Our target is a hemerythrin domain-containing protein from Bacillus.

Target sequence: MLSCHHNGQFIEGLPLSPGLQLLKNEHVALNEQKKDIYDQARGLISSLSKGIYKIEEIIDLRDNVLSFFKELHAHSEKEEEYLFNMMAVHMDRHSGPLVVMELEHEEAKRLINQFLGNTEHSTDGKETSAAIENCRLIIEAYHVLSSHFMKEEQVLFPMAENVLSDDQKEDLWKHVANAS
Starting binder, a 67-residue minibinder: MSEEELRELLREIAKLAFEAYRQGISPREIRRRLLGIIRRRDLDDESRAIAIDVIEFLIEYIESRRR

The two are predicted to dock like this:
Amino acid sequence: MLSCHHNGQFIEGLPLSPGLQLLKNEHVALNEQKKDIYDQARGLISSLSKGIYKIEEIIDLRDNVLSFFKELHAHSEKEEEYLFNMMAVHMDRHSGPLVVMELEHEEAKRLINQFLGNTEHSTDGKETSAAIENCRLIIEAYHVLSSHFMKEEQVLFPMAENVLSDDQKEDLWKHVANAS
Amino acid sequence: MSEEELRELLREIAKLAFEAYRQGISPREIRRRLLGIIRRRDLDDESRAIAIDVIEFLIEYIESRRR
């Protein structure tokens, strides 16, 4: 631990309160799922670029992306509804880090929803160029989320630990522990 | 670089940023120092992009606290 100050100064190395720790722990499974769909999308792009069309692999990717999206959505909703709203008491909501975080949630979800919409019907999966472009949406979402989670882990969650009141930390835990 | 190795690097970068901030070093100078660390490391393209993005986010947050 580098410092134990709580008086408005950032204190690197403090353990996270239970609610923040729970949100950070959810990144473990999200990162694993995110990596899996990234690897699938890359593999599909490689096969499709060689003229090998595998509808079953596109369907399998879609199933995994849908599962990931449900988990991502639940996670990001807890952050926006509880954590970011609580942090907005202490910092500007309309510029700076909170708007950056919200915009990244929106961008990742937009990319994933576009993929899910584009792949809803099996006939769309027969065109190689369209299938490659759909996989690139997943590649792009992966990069947005990889940076996003690192910013949360290394910057946002530690800062939340320093600025949230004890009452806010207790309320955060109650909400995120009960939400699923 | 592995994801865990990247986390360790970024944890060190965040530590350096906030140490410098507590010492009164300007956000512009903090940014210069942190980007210098990244420039000197042999990182793959993805890890480098993430590190730069985290640094810029750190500076944005520090600047938001000064206001």

No laboratory test stands behind these notes: the structures and every effect on binding are predicted by a model.

The first mutant, E46R+R65N, changes two positions on the binder's helix 3. It ranks worse than the reference, which here is the starting design. E46 hydrogen-bonds to the target's Y142 and rests against H143; R46 keeps only the H143 contact. At the other end of the helix, R65 has only marginal contact with the target's G8 and V163, and N65 has just as little with N162. The loss of the Y142 hydrogen bond may explain the drop, but the whole pose also shifts, and the two replacements are not separated.

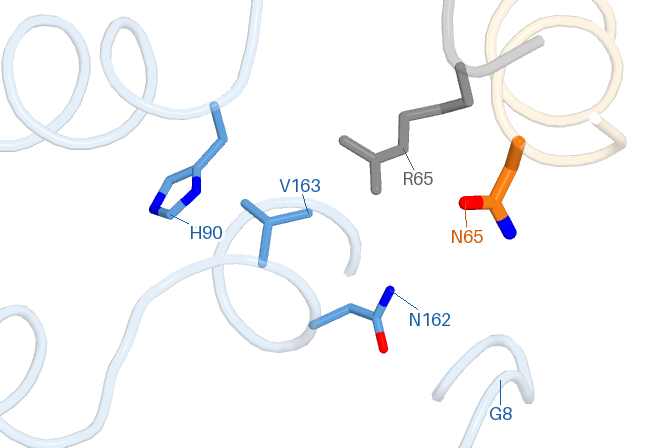
Close-up of R65N, with the old side chain gray, the new one orange and the target's G8, H90, N162 and V163 blue. Each close-up shows one of several predicted models, with close polar atoms joined by dashes; the description keeps to bonds found in a majority of the models.

The next mutant pairs R7E on helix 1 with Y61W on helix 3. The model predicts that it binds worse than the reference. R7 forms a salt bridge with the target's E153; E7 puts a second negative charge beside it, a likely reason for the result. W61, meanwhile, reaches more of the target than Y61 does: it keeps P97 and M159 and adds M87, M91 and L156. That broader contact doesn't rescue the pair, though W61 on its own remains untested here.

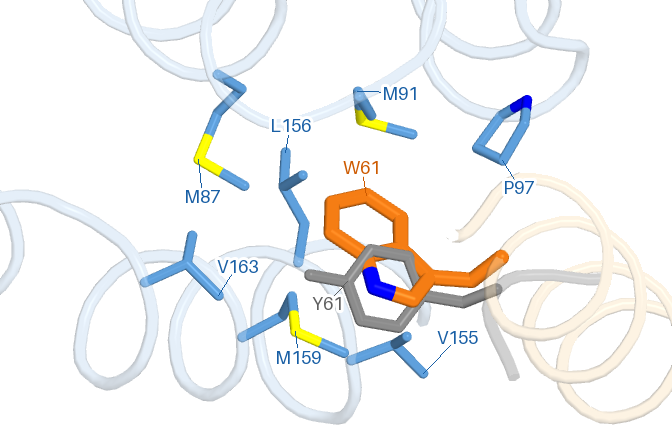
Close-up of Y61W beside the target's M87, M91, P97, V155, L156, M159 and V163.

L10N+E46D joins a helix 1 replacement to a helix 3 one. This mutant scores far below the reference. L10 lies against the target's M150 and Q154, and N10 has only slight contact with either. D46, one carbon shorter than E46, hydrogen-bonds to H143 instead of Y142. Placing a polar side chain next to M150 plausibly costs the most, but the shorter acid may contribute too. Nearby, I50 also loses its contacts with S146 and M150.

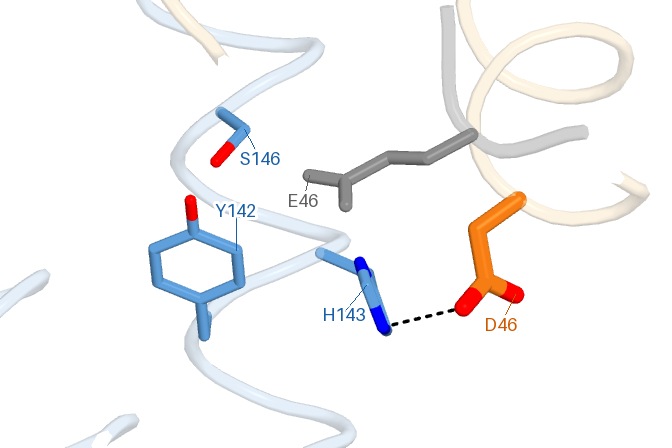
Close-up of E46D beside the target's Y142, H143 and S146.

In L10K+L58Y, both replacements remove a leucine that touches the target: L10 meets M150 and Q154, and L58 meets V155. The mutant is much less likely to bind, by the model. The prediction doesn't place this complex reliably, so there are no new contacts to interpret. A charged lysine in place of a nonpolar side chain at M150 is a reasonable suspect, but Y58 can't be cleared.

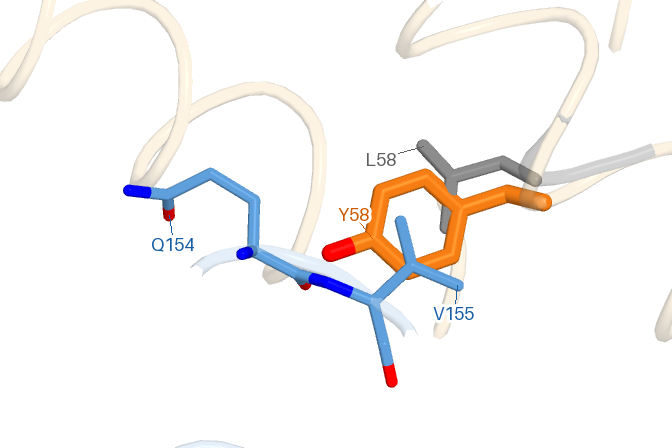
Close-up of L58Y, laid onto the earlier design's pose, beside the target's Q154 and V155.

F18Y+F57W swaps one aromatic for another on each of the two helices. It ranks far worse than the reference. Y18 still touches the target's F10, as F18 does. W57 keeps P97, V100, M101, K151 and V155 but loses L156. The binder also shifts, and E46 gives up its hydrogen bond to Y142. Perhaps the larger tryptophan fits poorly in a place that holds phenylalanine, though the contacts at the two edited positions change too little to settle it.

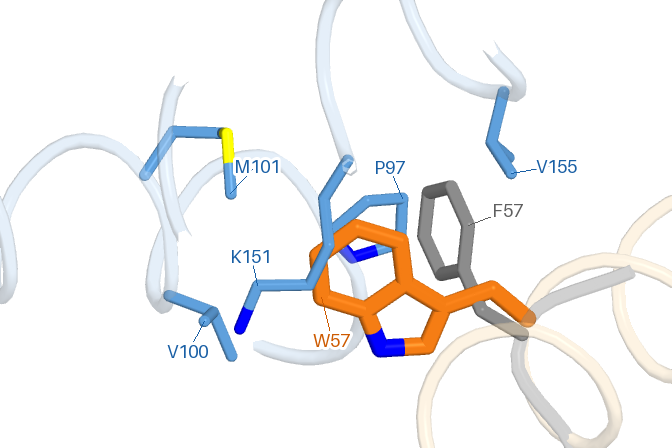
Close-up of F57W, with the old binder laid onto the new pose, beside the target's P97, V100, M101, K151 and V155.

R7K+L10F makes two conservative changes on helix 1, one keeping the positive charge and the other keeping a nonpolar side chain. The model nevertheless predicts much worse binding. K7 retains both the M150 contact and the salt bridge with E153, and F10 still meets M150 and Q154. The losses appear elsewhere: K15 leaves the target's E12, E46 loses its hydrogen bond to Y142, and I50 leaves S146. F10's extra bulk may disturb the fit, but the contacts don't prove it.

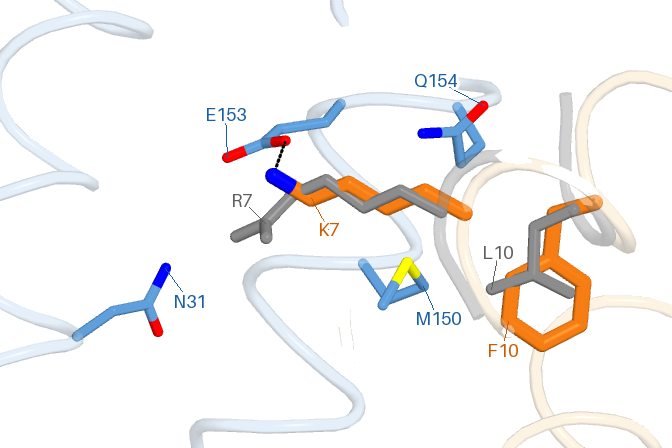
Close-up of R7K and L10F beside the target's N31, M150, E153 and Q154.

E46M+E60K removes two negative charges from helix 3 and adds one positive charge. It ranks about level with the reference, so the reference stays. M46 can't replace E46's hydrogen bond to Y142, but it lies against both Y142 and H143. K60 keeps E60's contact with G96 and adds V100. Nonpolar contact with the two aromatic rings may make up for the lost hydrogen bond, although a benefit from K60 could equally be hiding a cost at 46.

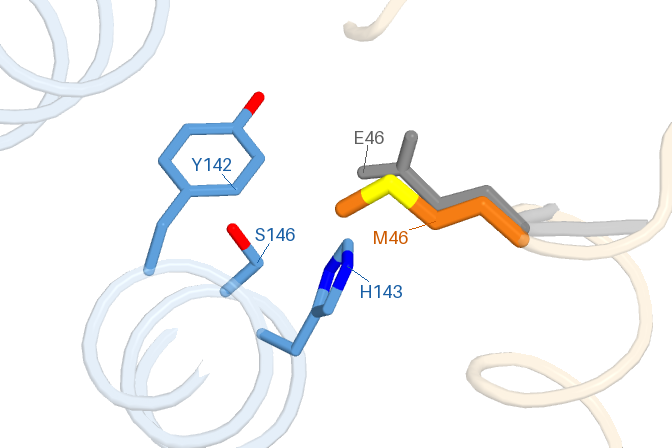
Close-up of E46M beside the target's Y142, H143 and S146.

E60K+Y61W changes two neighbors on helix 3, both replacements seen before with other partners. This mutant ranks better than the reference and takes its place, so K60 and W61 are carried forward. K60 now touches G96, P97 and V100. W61 spans M87, M91, P97, V155, L156 and M159, where Y61 had only P97 and M159. Tryptophan's larger aromatic surface suits this nonpolar, methionine-rich patch, which is the likeliest source of the gain. The pair was tested together, however, so K60's share is unknown.

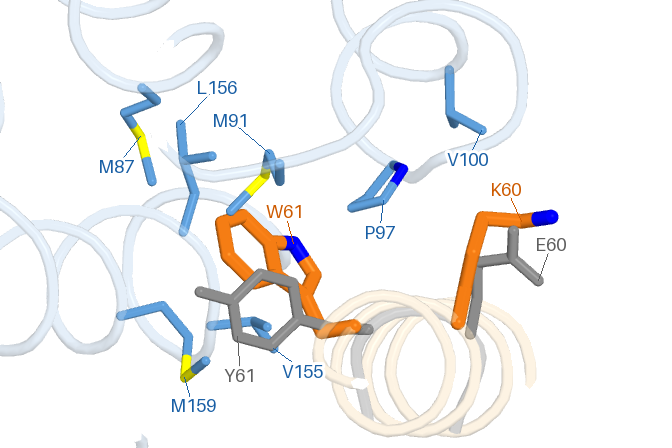
Close-up of E60K and Y61W beside the target's M87, M91, P97, V100, V155, L156 and M159.

L6N+F57P places a polar side chain on helix 1 and a proline on helix 3. It falls far below the new reference. N6 still touches M150, as L6 does. At 57 the change is drastic: F57 meets P97, V100, M101, K151 and V155, while P57 keeps only P97. Proline also tends to disrupt a helix, and the pose shifts. The loss of the aromatic side chain is probably a large part of the result, with L6N's share unresolved.

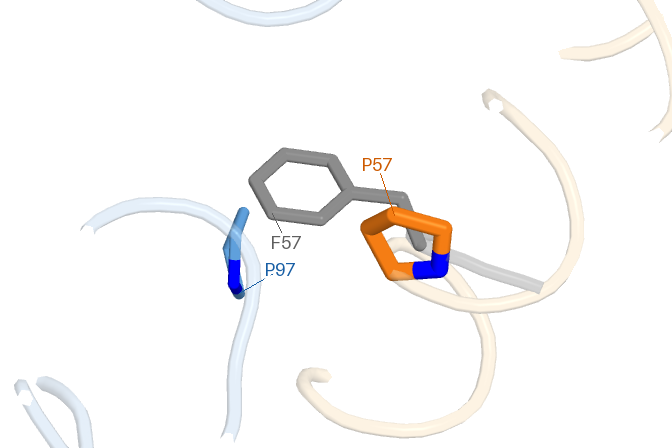
Close-up of F57P, with the old binder laid onto the new pose, beside the target's P97.

L6F+F18L changes two nonpolar side chains on helix 1, each to another nonpolar one. By the model, it is neither more nor less likely to bind than the reference, which is kept. F6 holds L6's place against M150. F18 touches F10 and M159, but L18 makes no steady contact with the target. The binder moves slightly differently against the surface, and F57 gains L156. Those changes may offset one another, since the F18 contacts disappear without a predicted penalty.

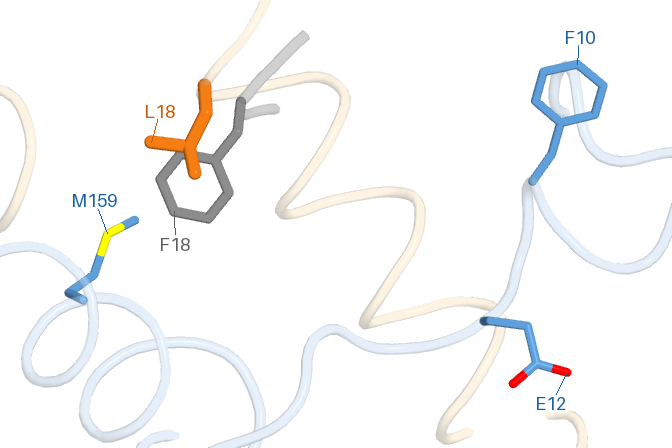
Close-up of F18L beside the target's F10, E12 and M159.

K60V+R65L exchanges two positive side chains for nonpolar ones near the end of helix 3. The mutant scores above the reference and replaces it, so V60 and L65 now join W61. V60 keeps G96 and P97 but loses V100. R65 makes a side-chain hydrogen bond to the backbone of G8 and touches M159; L65 has only marginal contact with G8. A nonpolar V60 suits P97, but the contacts as a whole don't explain the improvement, nor do they say which replacement provides it.

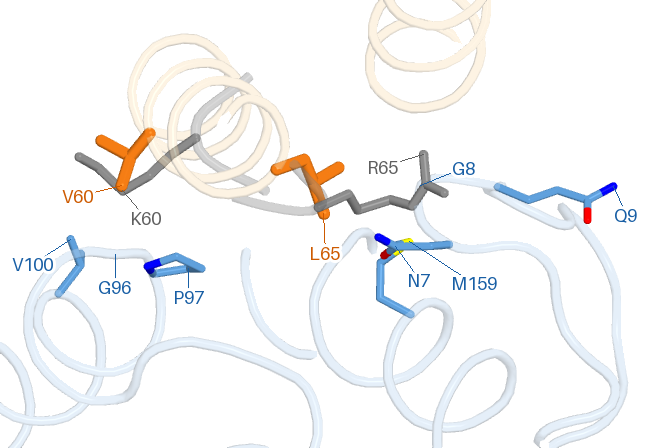
Close-up of K60V and R65L beside the target's N7, G8, Q9, G96, P97, V100 and M159.

K15A+F57Y trims a lysine on helix 1 and adds a hydroxyl group at 57. It ranks level with the reference, which doesn't change. A15 still meets the target's E12, so the long, charged side chain seems dispensable there. Y57 keeps all of F57's contacts and adds a side-chain hydrogen bond to the backbone of P97. The retained aromatic ring probably accounts for the tolerance, and the added hydrogen bond brings no predicted gain for the pair.

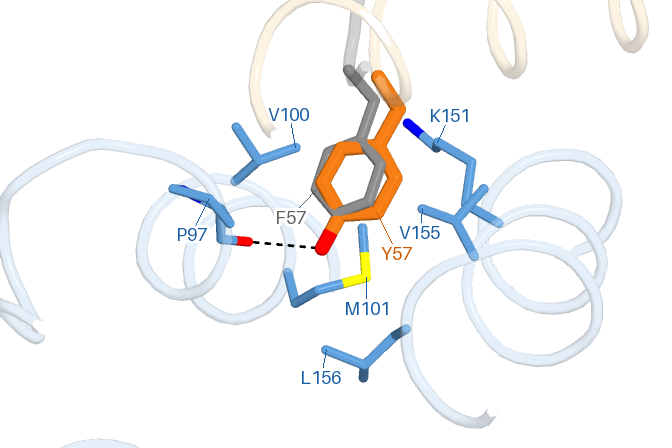
Close-up of F57Y beside the target's P97, V100, M101, K151, V155 and L156.

R11N+I50Q puts a shorter polar side chain on helix 1 and a polar one on helix 3. The model predicts far worse binding. R11 contacts the target's E12, an oppositely charged partner; N11 has only a slight contact, with Q154. I50 sits against S147 and M150, while Q50 has only weak contact with S146 and S147. Losing charge at one position and nonpolar contact at the other could each hurt, and this mutant can't rank the two.

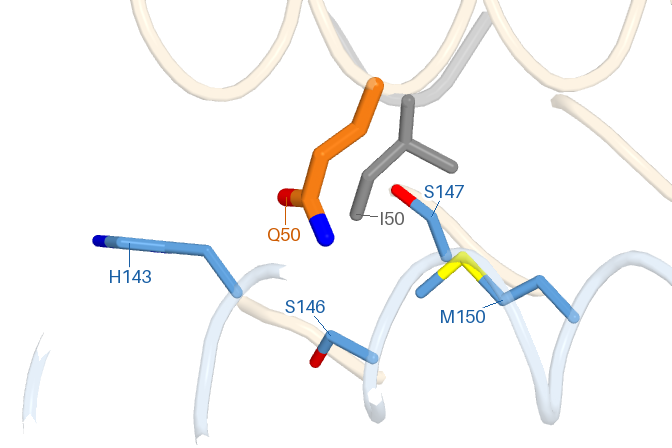
Close-up of I50Q beside the target's H143, S146, S147 and M150.

V54E+F57Y brings back Y57, this time with a new acid one turn away on helix 3. It ranks far worse than the reference. V54 lies loosely near M150, K151 and V155, and E54 is no closer. Y57 now keeps only K151 and V155, and the pose shifts, costing R7 its salt bridge with E153. Since Y57 is tolerated beside A15 in the same reference, suspicion falls on V54E: a charge next to M150 and V155 is a poor match, even with K151 nearby.

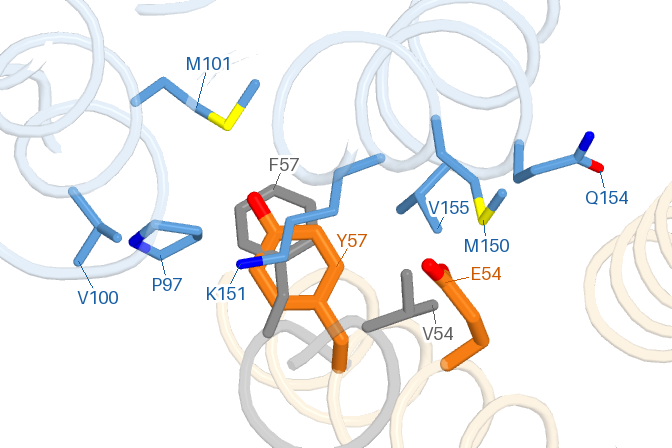
Close-up of V54E and F57Y beside the target's P97, V100, M101, M150, K151, Q154 and V155.

R11L+L65V makes position 11 nonpolar and shortens the side chain at 65. This mutant is much less likely to bind, by the model. L11 gives up R11's contact with the target's E12 and has only a faint one with Q154. V65 actually gains contact with F10. The loss of a positive charge facing E12 is therefore the more plausible cause, though L65V isn't tested alone.

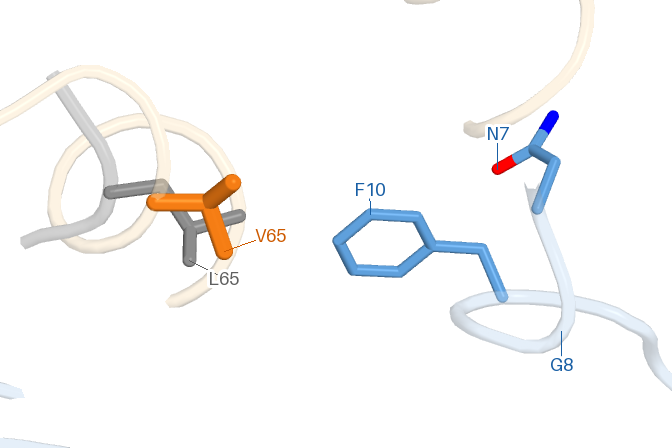
Close-up of L65V beside the target's N7, G8 and F10.

The best design overall is therefore the starting binder with E60V+Y61W+R65L.

Best design: MSEEELRELLREIAKLAFEAYRQGISPREIRRRLLGIIRRRDLDDESRAIAIDVIEFLIVWIESLRR

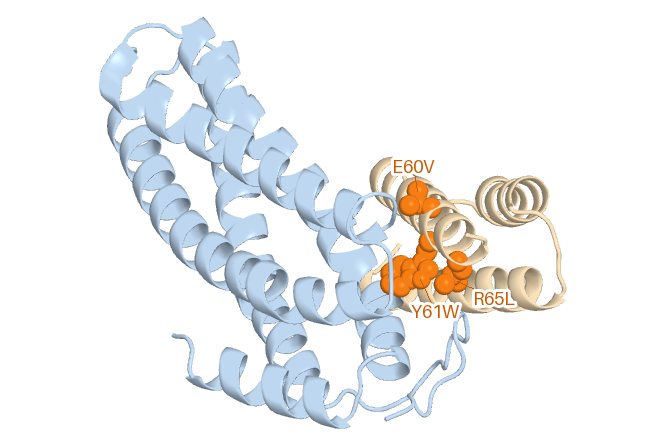
The whole complex, with the target pale blue, the binder pale orange and the side chains that differ from the start shown as orange spheres.

What does this target want from a binder? The predictions favor a broad nonpolar face on helix 3. At 57 they favor an aromatic side chain: F serves well and Y is tolerated in one pairing, while the mutants with W or P fall far behind. At 61, W covers the patch from M87 to M159 and belongs to both improved references, although it can't offset R7E. I50 and V54 also look best left nonpolar, since the mutants carrying Q50 or E54 do badly.

On helix 1, L10 is the side chain to keep: N, K and F all appear in mutants that rank far worse, each with a partner. Position 6 accepts F in one pairing. Positive charge looks useful at R7, facing E153, and at R11, facing the target's E12, but the R7K pairing shows that keeping the charge isn't enough. At 46, E or M is compatible with a good ranking, while the mutants with R or D rank lower. V60 and L65 come as a pair, so their separate value remains open. Above all, avoid acids facing E153 and polar or charged side chains against M150.